Interviewer: The starting design is a 68-residue minibinder against a bacterial glutamate ligase domain-containing protein.

The target sequence is: AIIASIVSGISVEDIKESIVKYIGVGRRFEIKGHYNDALVVDDYAHHPTELKATLSAAKKLKKSTLWCVFQPHTYSRTKSLLNEFGEAFYSADKVIVTDIYAAREDNPGDIHSKDLVEKLYHNNVDVTYISKFEDIVKYLEENIQPNDLLITAGAGPIYQVGEMLLEKK

The starting binder is: SNEEKIEILIEQIANTAEQLYETFQEMRKQAEEGGIGGIDPDLIIQFIFIFLKLEAKIELLIEAIKSQ

Co-folded model of the target and the binder:
Amino acid sequence: AIIASIVSGISVEDIKESIVKYIGVGRRFEIKGHYNDALVVDDYAHHPTELKATLSAAKKLKKSTLWCVFQPHTYSRTKSLLNEFGEAFYSADKVIVTDIYAAREDNPGDIHSKDLVEKLYHNNVDVTYISKFEDIVKYLEENIQPNDLLITAGAGPIYQVGEMLLEKK
Amino acid sequence: SNEEKIEILIEQIANTAEQLYETFQEMRKQAEEGGIGGIDPDLIIQFIFIFLKLEAKIELLIEAIKSQ
């Protein structure tokens, strides 16, 4: 059911019209499996508000360590929302940021994942930059513990990290 | 802008609510096939997680509206 919030004069019909388009299959939260009793999850969250919601919800699941492996989606979004991304990860215990997924954008040269990593570091988030998915998997193999929760987040191929990890069972 | 944030949150809430409904329907299907004990525990965790995400997004929407 659509949670219709009729606040500030927005009618239910106006909300319906804004939402109906492409209520087709979207990539959803997906439990990928368990790696040594840690829960491995993929989530399509790629906007700061999505990340806040996902990580806040994940924290309430009362797992040991909440890991977030984040792939920023597009250079333009990362650049325009850099400050907001810097504030989106407080619920996670350990964050890994990989390279920006370009999608169909050319690299403009004025934004890099390390810019986000620096913001997170200065906001006292436990963050590590790792470029290659294989290296992320190795890092997770060495550090993830039973009863941890791992979320891979992003609209690009970051879900493959969770799949690669699970192949190492 | 704050107005853009509100529009994005409304869209995110609708998408999350659909995911919650789909997960509920899968739980019902499993229960019809094998009773309550036939529901995959991971599916129950998924339902709870999506519900908590929906709650968090609604809280963010309320805060955005209040800051106008």

How does it sit?

Designer: It uses two helices. On the first, Gln12 hydrogen-bonds to the target's Thr49. On the second, Phe49 nestles among the target's Phe29, Ala57, Ala58 and Leu61, while Lys53 forms a salt bridge with the target's Asp43. Every structure and binding outcome here is computed, and none is measured.

Interviewer: How would you rate the binder substitutions Ile10→Lys and Gln19→Asn?

Designer: Beneficial, the predictions say. Position 10 stays off the target, and the shorter Asn19 only grazes the target's Arg28, where glutamine rested. The binder resettles, but the contacts don't explain the gain. This mutant becomes the working design.

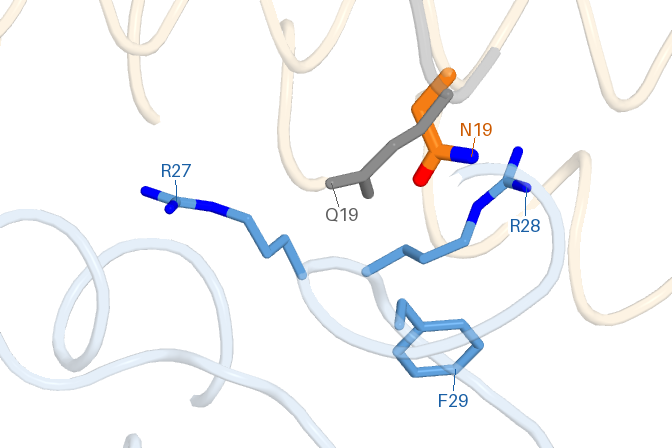
Gln19→Asn near the target's Arg27, Arg28 and Phe29, with the old side chain gray, the new one orange and target residues blue. Throughout, dashed lines are the polar contacts of just the one model drawn; a bond that most other predictions lack is treated as absent in the text.

Interviewer: After Lys5→Phe, Leu9→Lys and Gln12→Phe, how well does it bind?

Designer: Less well, as modelled. Phenylalanine cannot keep Gln12's hydrogen bond to the target's Thr49, and Lys9 only brushes that threonine, where leucine fitted against it. Loosening this patch probably outweighs removing Lys5 from beside the target's like-charged Lys52.

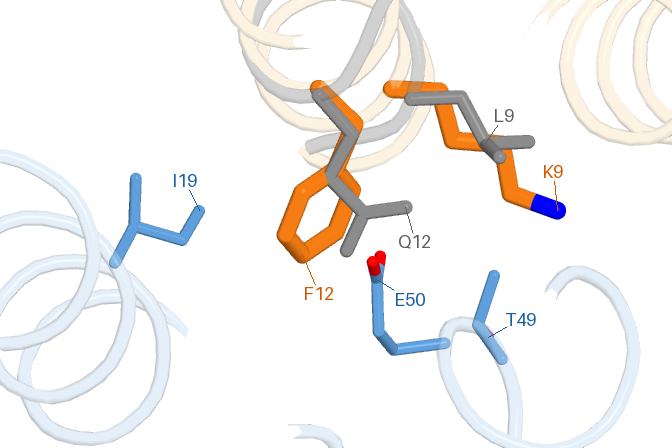
Gln12→Phe and Leu9→Lys near the target's Thr49 and Glu50, with the old binder laid onto the new pose.

Interviewer: Are Lys57→Leu, Leu60→Gln and Ile65→Leu likely to make it stickier?

Designer: Yes, it is predicted to be stickier. Gln60 hydrogen-bonds to the backbone of the target's Thr49, which leucine hardly reached. Leu57 keeps a nonpolar contact with the target's Ala53, and Leu65 stays clear. The binder's Lys53 also gains a salt bridge to the target's Glu50. The new polar bonds may explain the improvement, and all three substitutions carry forward.

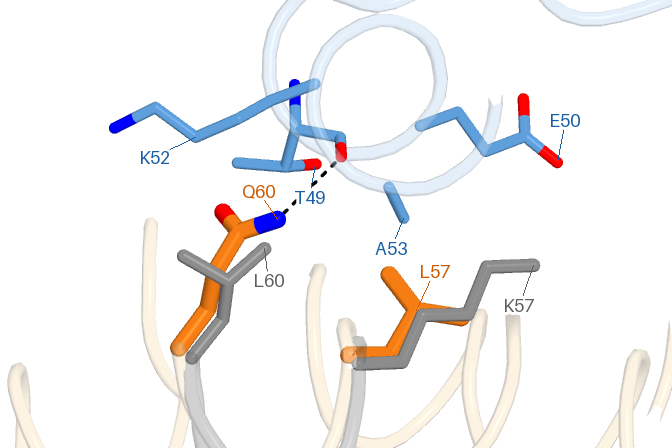
Leu60→Gln and Lys57→Leu beside the target's Thr49, Lys52 and Ala53.

Interviewer: Does a mutant with Lys29→Glu, Phe49→Glu and Gln60→His outperform the working design?

Designer: No, it is predicted to underperform badly, and no reliable bound arrangement emerges. My main suspect is Glu49, which would put a charge into the nonpolar pocket by the target's Phe29. Gln60's backbone bond is also at risk.

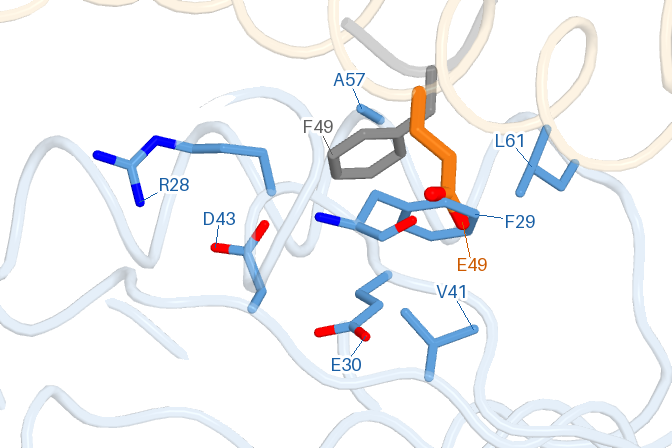
Phe49→Glu, laid onto the earlier design's pose, near the target's Phe29, Asp43, Ala57 and Leu61.

Interviewer: Which way does binding move with Ser1→Gly, Asn2→Leu and Lys29→Glu?

Designer: Upward, in the predictions. None of these positions holds a lasting contact with the target before or after, so the interface offers no explanation. All three join the working design, which suggests Glu29 was not the previous mutant's problem.

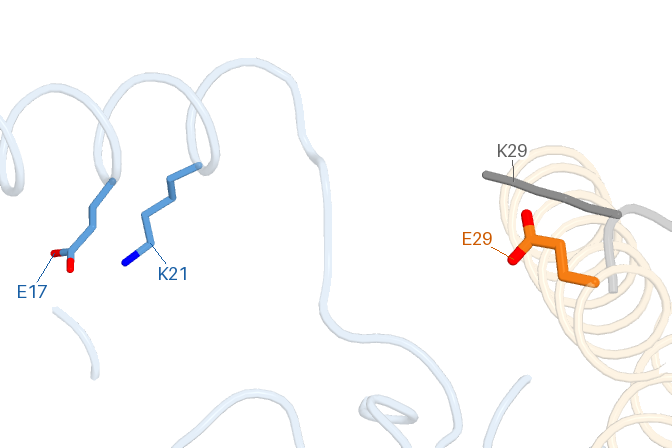
Lys29→Glu shown with the target's Glu17 and Lys21.

Interviewer: Would Glu22→Asn and Leu52→Glu be a gain or a loss?

Designer: A large predicted loss. Asn22 just skims the target's Val25. Glu52 still lies against the target's Ala57 and Lys60, and even forms a salt bridge with that lysine. An exposed ion pair may be poor compensation for losing leucine's nonpolar surface.

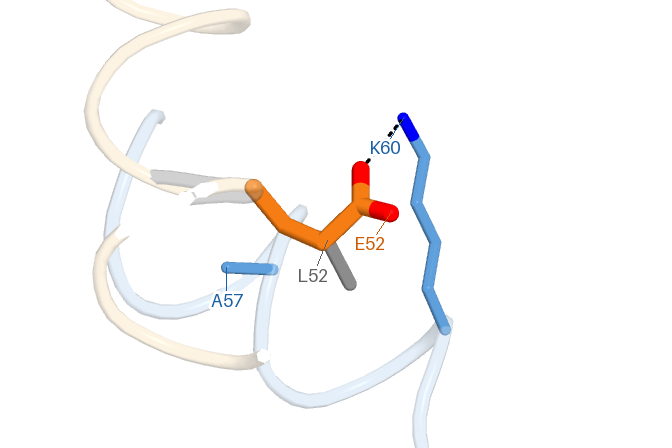
Leu52→Glu beside the target's Ala57 and Lys60, with the old binder laid onto the new pose.

Interviewer: How do Leu9→Asn, Lys53→Arg and Gln60→Ser rate?

Designer: Very harmful, as computed. Arg53 keeps the bridge to the target's Asp43, but loses the one to Glu50 and approaches the target's positively charged Arg28. Ser60 falls short of the target, and Asn9 scarcely meets its Thr49. Keeping a positive charge at binder position 53 does not rescue this combination.

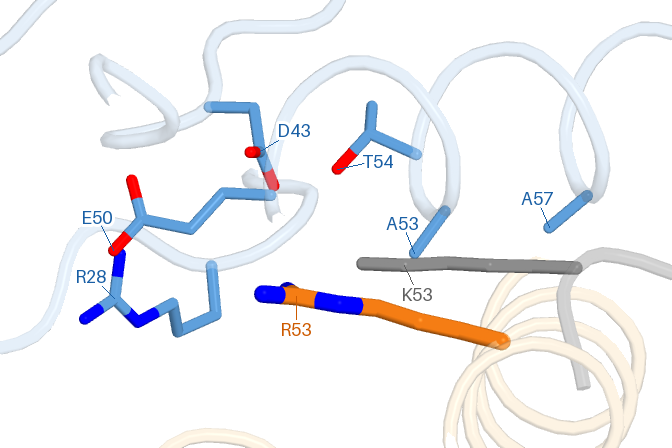
Lys53→Arg among the target's Arg28, Asp43 and Glu50.

Interviewer: How well does it bind after Ile8→His and Phe49→Tyr?

Designer: Far less well, by prediction. His8 still meets the target's His47. Tyr49 gains a hydrogen bond to the target's Asp43 but loses contact with Val41 and Ile151 in the pocket. Burying a hydroxyl there may cost more than the bond returns.

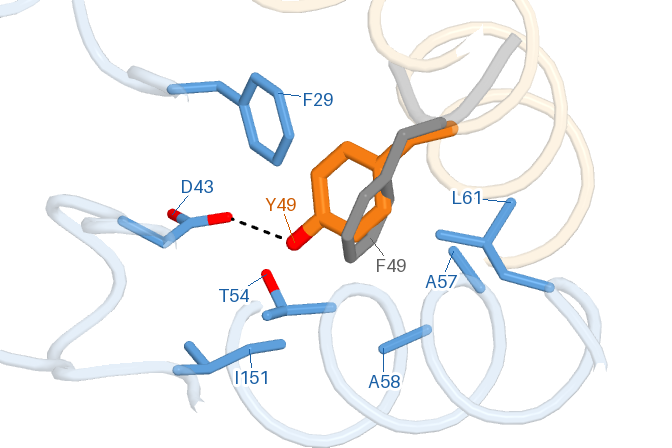
Phe49→Tyr among the target's Phe29, Asp43, Leu61 and Ile151.

Interviewer: Do Asn19→Lys, Phe49→Trp and Lys53→Met make it stickier?

Designer: No, it is expected to be much less sticky. Trp49 occupies the pocket and hydrogen-bonds to the target's Thr54, but uncharged Met53 gives up the bridges to the target's Asp43 and Glu50. Lys19 loses asparagine's bond to the target's Phe29 backbone. Those lost polar links could account for it, so tryptophan alone cannot be judged.

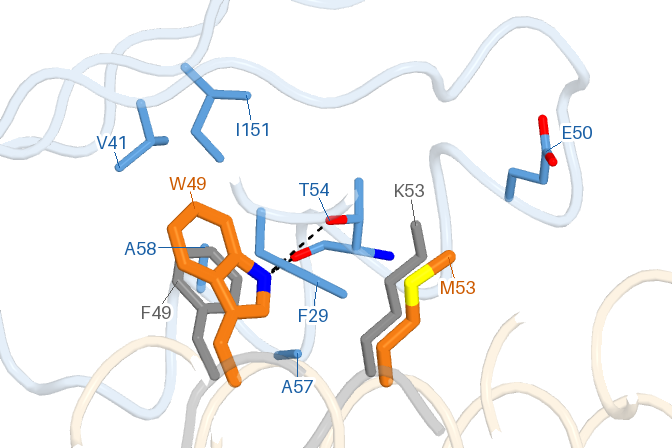
Phe49→Trp and Lys53→Met near the target's Phe29, Glu50 and Thr54.

Interviewer: Does the mutant with Ile8→Gln, Lys53→Phe and Gln60→Leu beat the working design?

Designer: No, it falls far behind in the predictions. Phe53 leans on the target's Arg28 and Phe29 but cannot pair with its acids. Leu60 loses the backbone bond to the target's Thr49, and Gln8 drifts from the target's His47. Nonpolar bulk seems a poor replacement for those polar anchors.

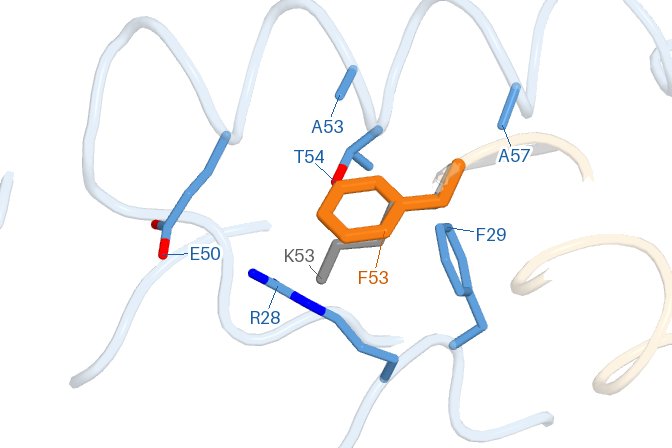
Lys53→Phe near the target's Arg28, Phe29 and Glu50, with the old binder laid onto the new pose.

Interviewer: What direction does binding take with Gln46→Met and Phe49→Tyr?

Designer: Downward, as modelled. Met46 lies along the target's Phe29, Glu30 and Ile31 but loses glutamine's bond to the Ile31 backbone. Tyr49 again reaches the target's Asp43, and again that bond comes with no net benefit.

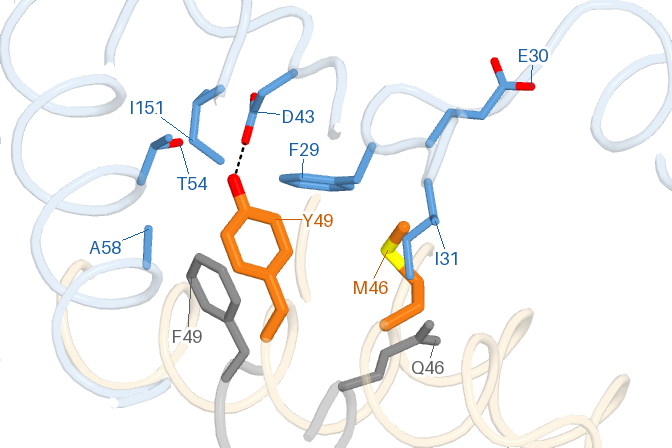
Phe49→Tyr and Gln46→Met near the target's Phe29, Ile31 and Asp43.

Interviewer: Are Gln46→Val, Lys53→Gln and Gln60→Tyr a gain or a loss?

Designer: A heavy computed loss. Gln53 hydrogen-bonds to the target's Asp43 and Thr54, but neutral bonds probably cannot replace lysine's salt bridges. Val46 has no polar group for the target's backbone, and Tyr60 moves its backbone bond from the target's Thr49 to Lys52.

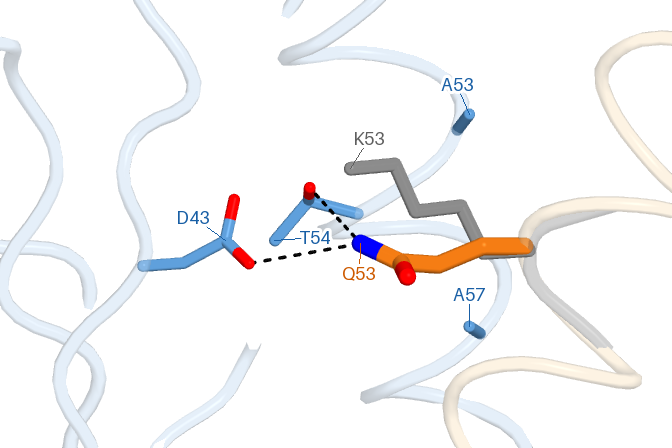
Lys53→Gln near the target's Asp43 and Thr54, with the old binder laid onto the new pose.

Interviewer: How would you rate Asn15→Asp, Glu26→Gln and Ile45→Leu?

Designer: Beneficial, by prediction. Asp15 and Gln26 lightly touch the target's Arg28 and Val25, respectively, and Leu45 keeps its contact with the target's Ile31. Nearby, the binder's Ile48 now meets the target's Leu61, and Gln46 bonds to the target's Arg28 backbone. A snugger second helix may be the reason, and all three substitutions stay.

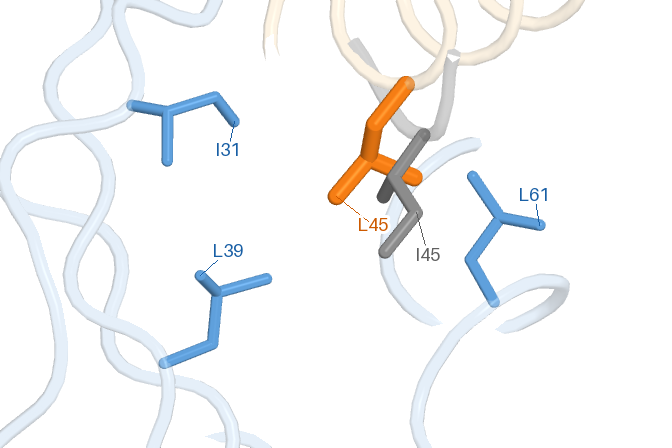
Ile45→Leu beside the target's Ile31, Leu39 and Leu61.

Interviewer: After Lys5→Arg and Phe49→Asn, how well does it bind?

Designer: Much less well, the predictions indicate. Small, polar Asn49 keeps contact with the target's Phe29 but leaves the rest of the pocket, a likely major cost. Arg5 leaves the target's Thr49 and sits near its like-charged Lys52.

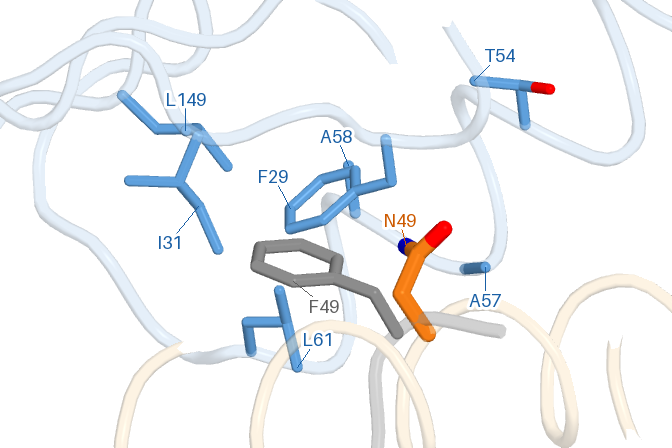
Phe49→Asn among the target's Phe29, Ile31, Ala58, Leu61 and Leu149.

Interviewer: Is it stickier with Gln46→Met, Lys53→Pro and Leu57→Ile?

Designer: No, it is predicted to be far less sticky, with no dependable placement on the target. Proline removes the charge that pairs with the target's Asp43 and probably distorts the binder's second helix. The other two substitutions may contribute.

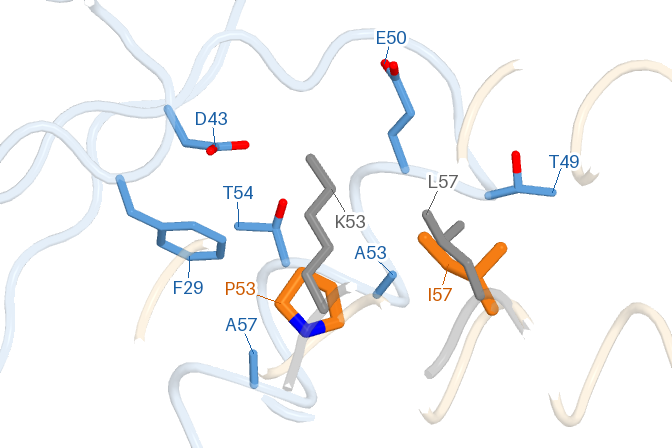
Lys53→Pro and Leu57→Ile, laid onto the earlier design's pose, near the target's Asp43, Ala53 and Thr54.

Interviewer: Does the Ile8→Thr and Glu22→Asp mutant outperform the working design?

Designer: No, they are predicted to perform alike. Threonine, branched near the backbone like isoleucine, keeps the contact with the target's His47. Position 22 stays marginal, skimming the target's Val20 instead of Val25. Neither substitution is kept.

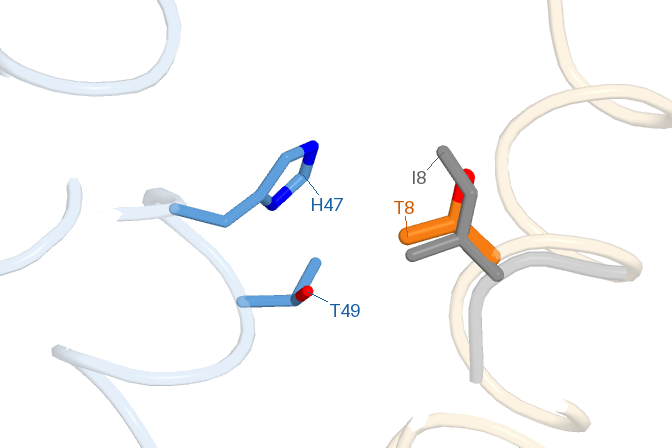
Ile8→Thr beside the target's His47 and Thr49.

Interviewer: Which way do Ile8→Met, Gln46→Asn and Gln60→Ala move binding?

Designer: Sharply downward, as computed. Met8 still meets the target's His47, but Asn46 loses the bond to the target's Arg28 backbone and Ala60 loses the one to its Thr49. Both glutamines may need their length to reach those partners.

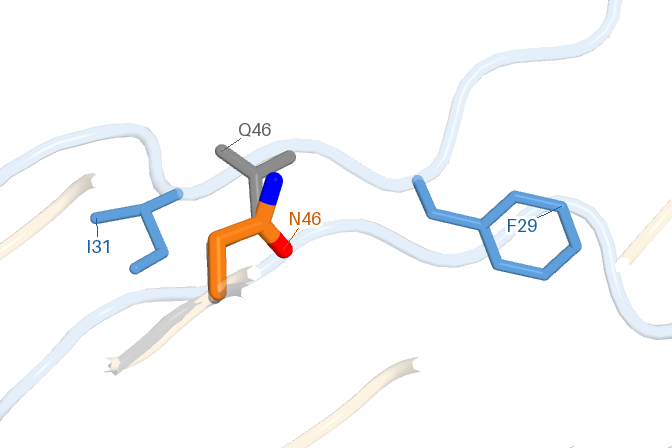
Gln46→Asn near the target's Phe29 and Ile31, with the old binder laid onto the new pose.

Interviewer: Would Gln12→His, Asp42→Ile and Glu55→Gln be a gain or a loss?

Designer: A predicted loss. His12 preserves the bond to the target's Thr49, Ile42 adds contacts with the target's Ile15, Ser18 and Tyr22, and Gln55 loses a faint touch on its Lys60. But the binder repositions, and its Ile48 and Leu52 come off the target's Leu61, which may outweigh the additions.

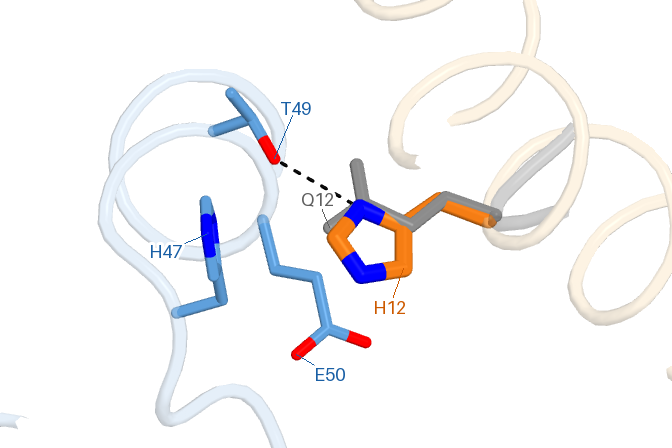
Gln12→His near the target's His47, Thr49 and Glu50, with the old binder laid onto the new pose.

Interviewer: How do Ile8→Leu and Asn19→His rate?

Designer: Harmful, in the predictions. They keep their respective partners, the target's His47 and Arg28, so local contacts explain little. Farther away, the binder's Phe49 loses the target's Ile31 and Leu149 while gaining Thr54, perhaps a poorer seat.

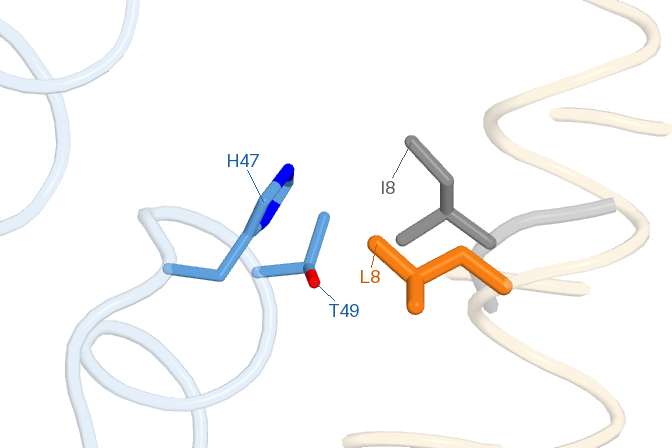
Ile8→Leu beside the target's His47 and Thr49.

Interviewer: Which design is best overall?

Designer: The working design completed by Asn15→Asp, Glu26→Gln and Ile45→Leu. It is predicted to bind far better than the start, with a confidently modelled interface.

Its sequence is: GLEEKIEILKEQIADTAENLYETFQQMREQAEEGGIGGIDPDLILQFIFIFLKLEALIEQLIEALKSQ

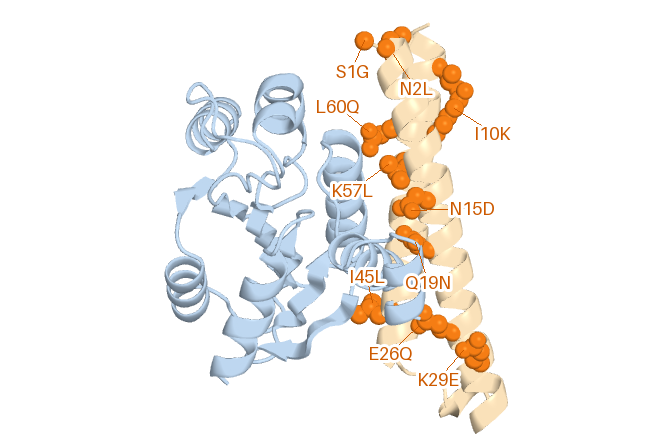
The whole final complex, with the target pale blue, the binder pale orange and side chains that differ from the start as orange spheres.

Interviewer: What does this target want from a binder?

Designer: The predictions favor a nonpolar core with well-placed polar anchors. Binder position 49 suits phenylalanine, in the pocket formed by the target's Phe29, Ile31, Ala58, Leu61 and Leu149, with Leu45, Ile48 and Leu52 around it. Position 53 suits lysine, paired with the target's Asp43. Glutamines at 46 and 60 reach the target's backbone at Arg28 and Thr49. On the first helix, the favored set is a hydrogen-bonding side chain at 12, leucine at 9, and isoleucine or threonine at 8.

The predictions disfavor polar groups at 49, an acid at 52, replacing Lys53 and shortening the anchoring glutamines, even when a new contact appears in exchange. Because the substitutions came in groups, these preferences remain inferences.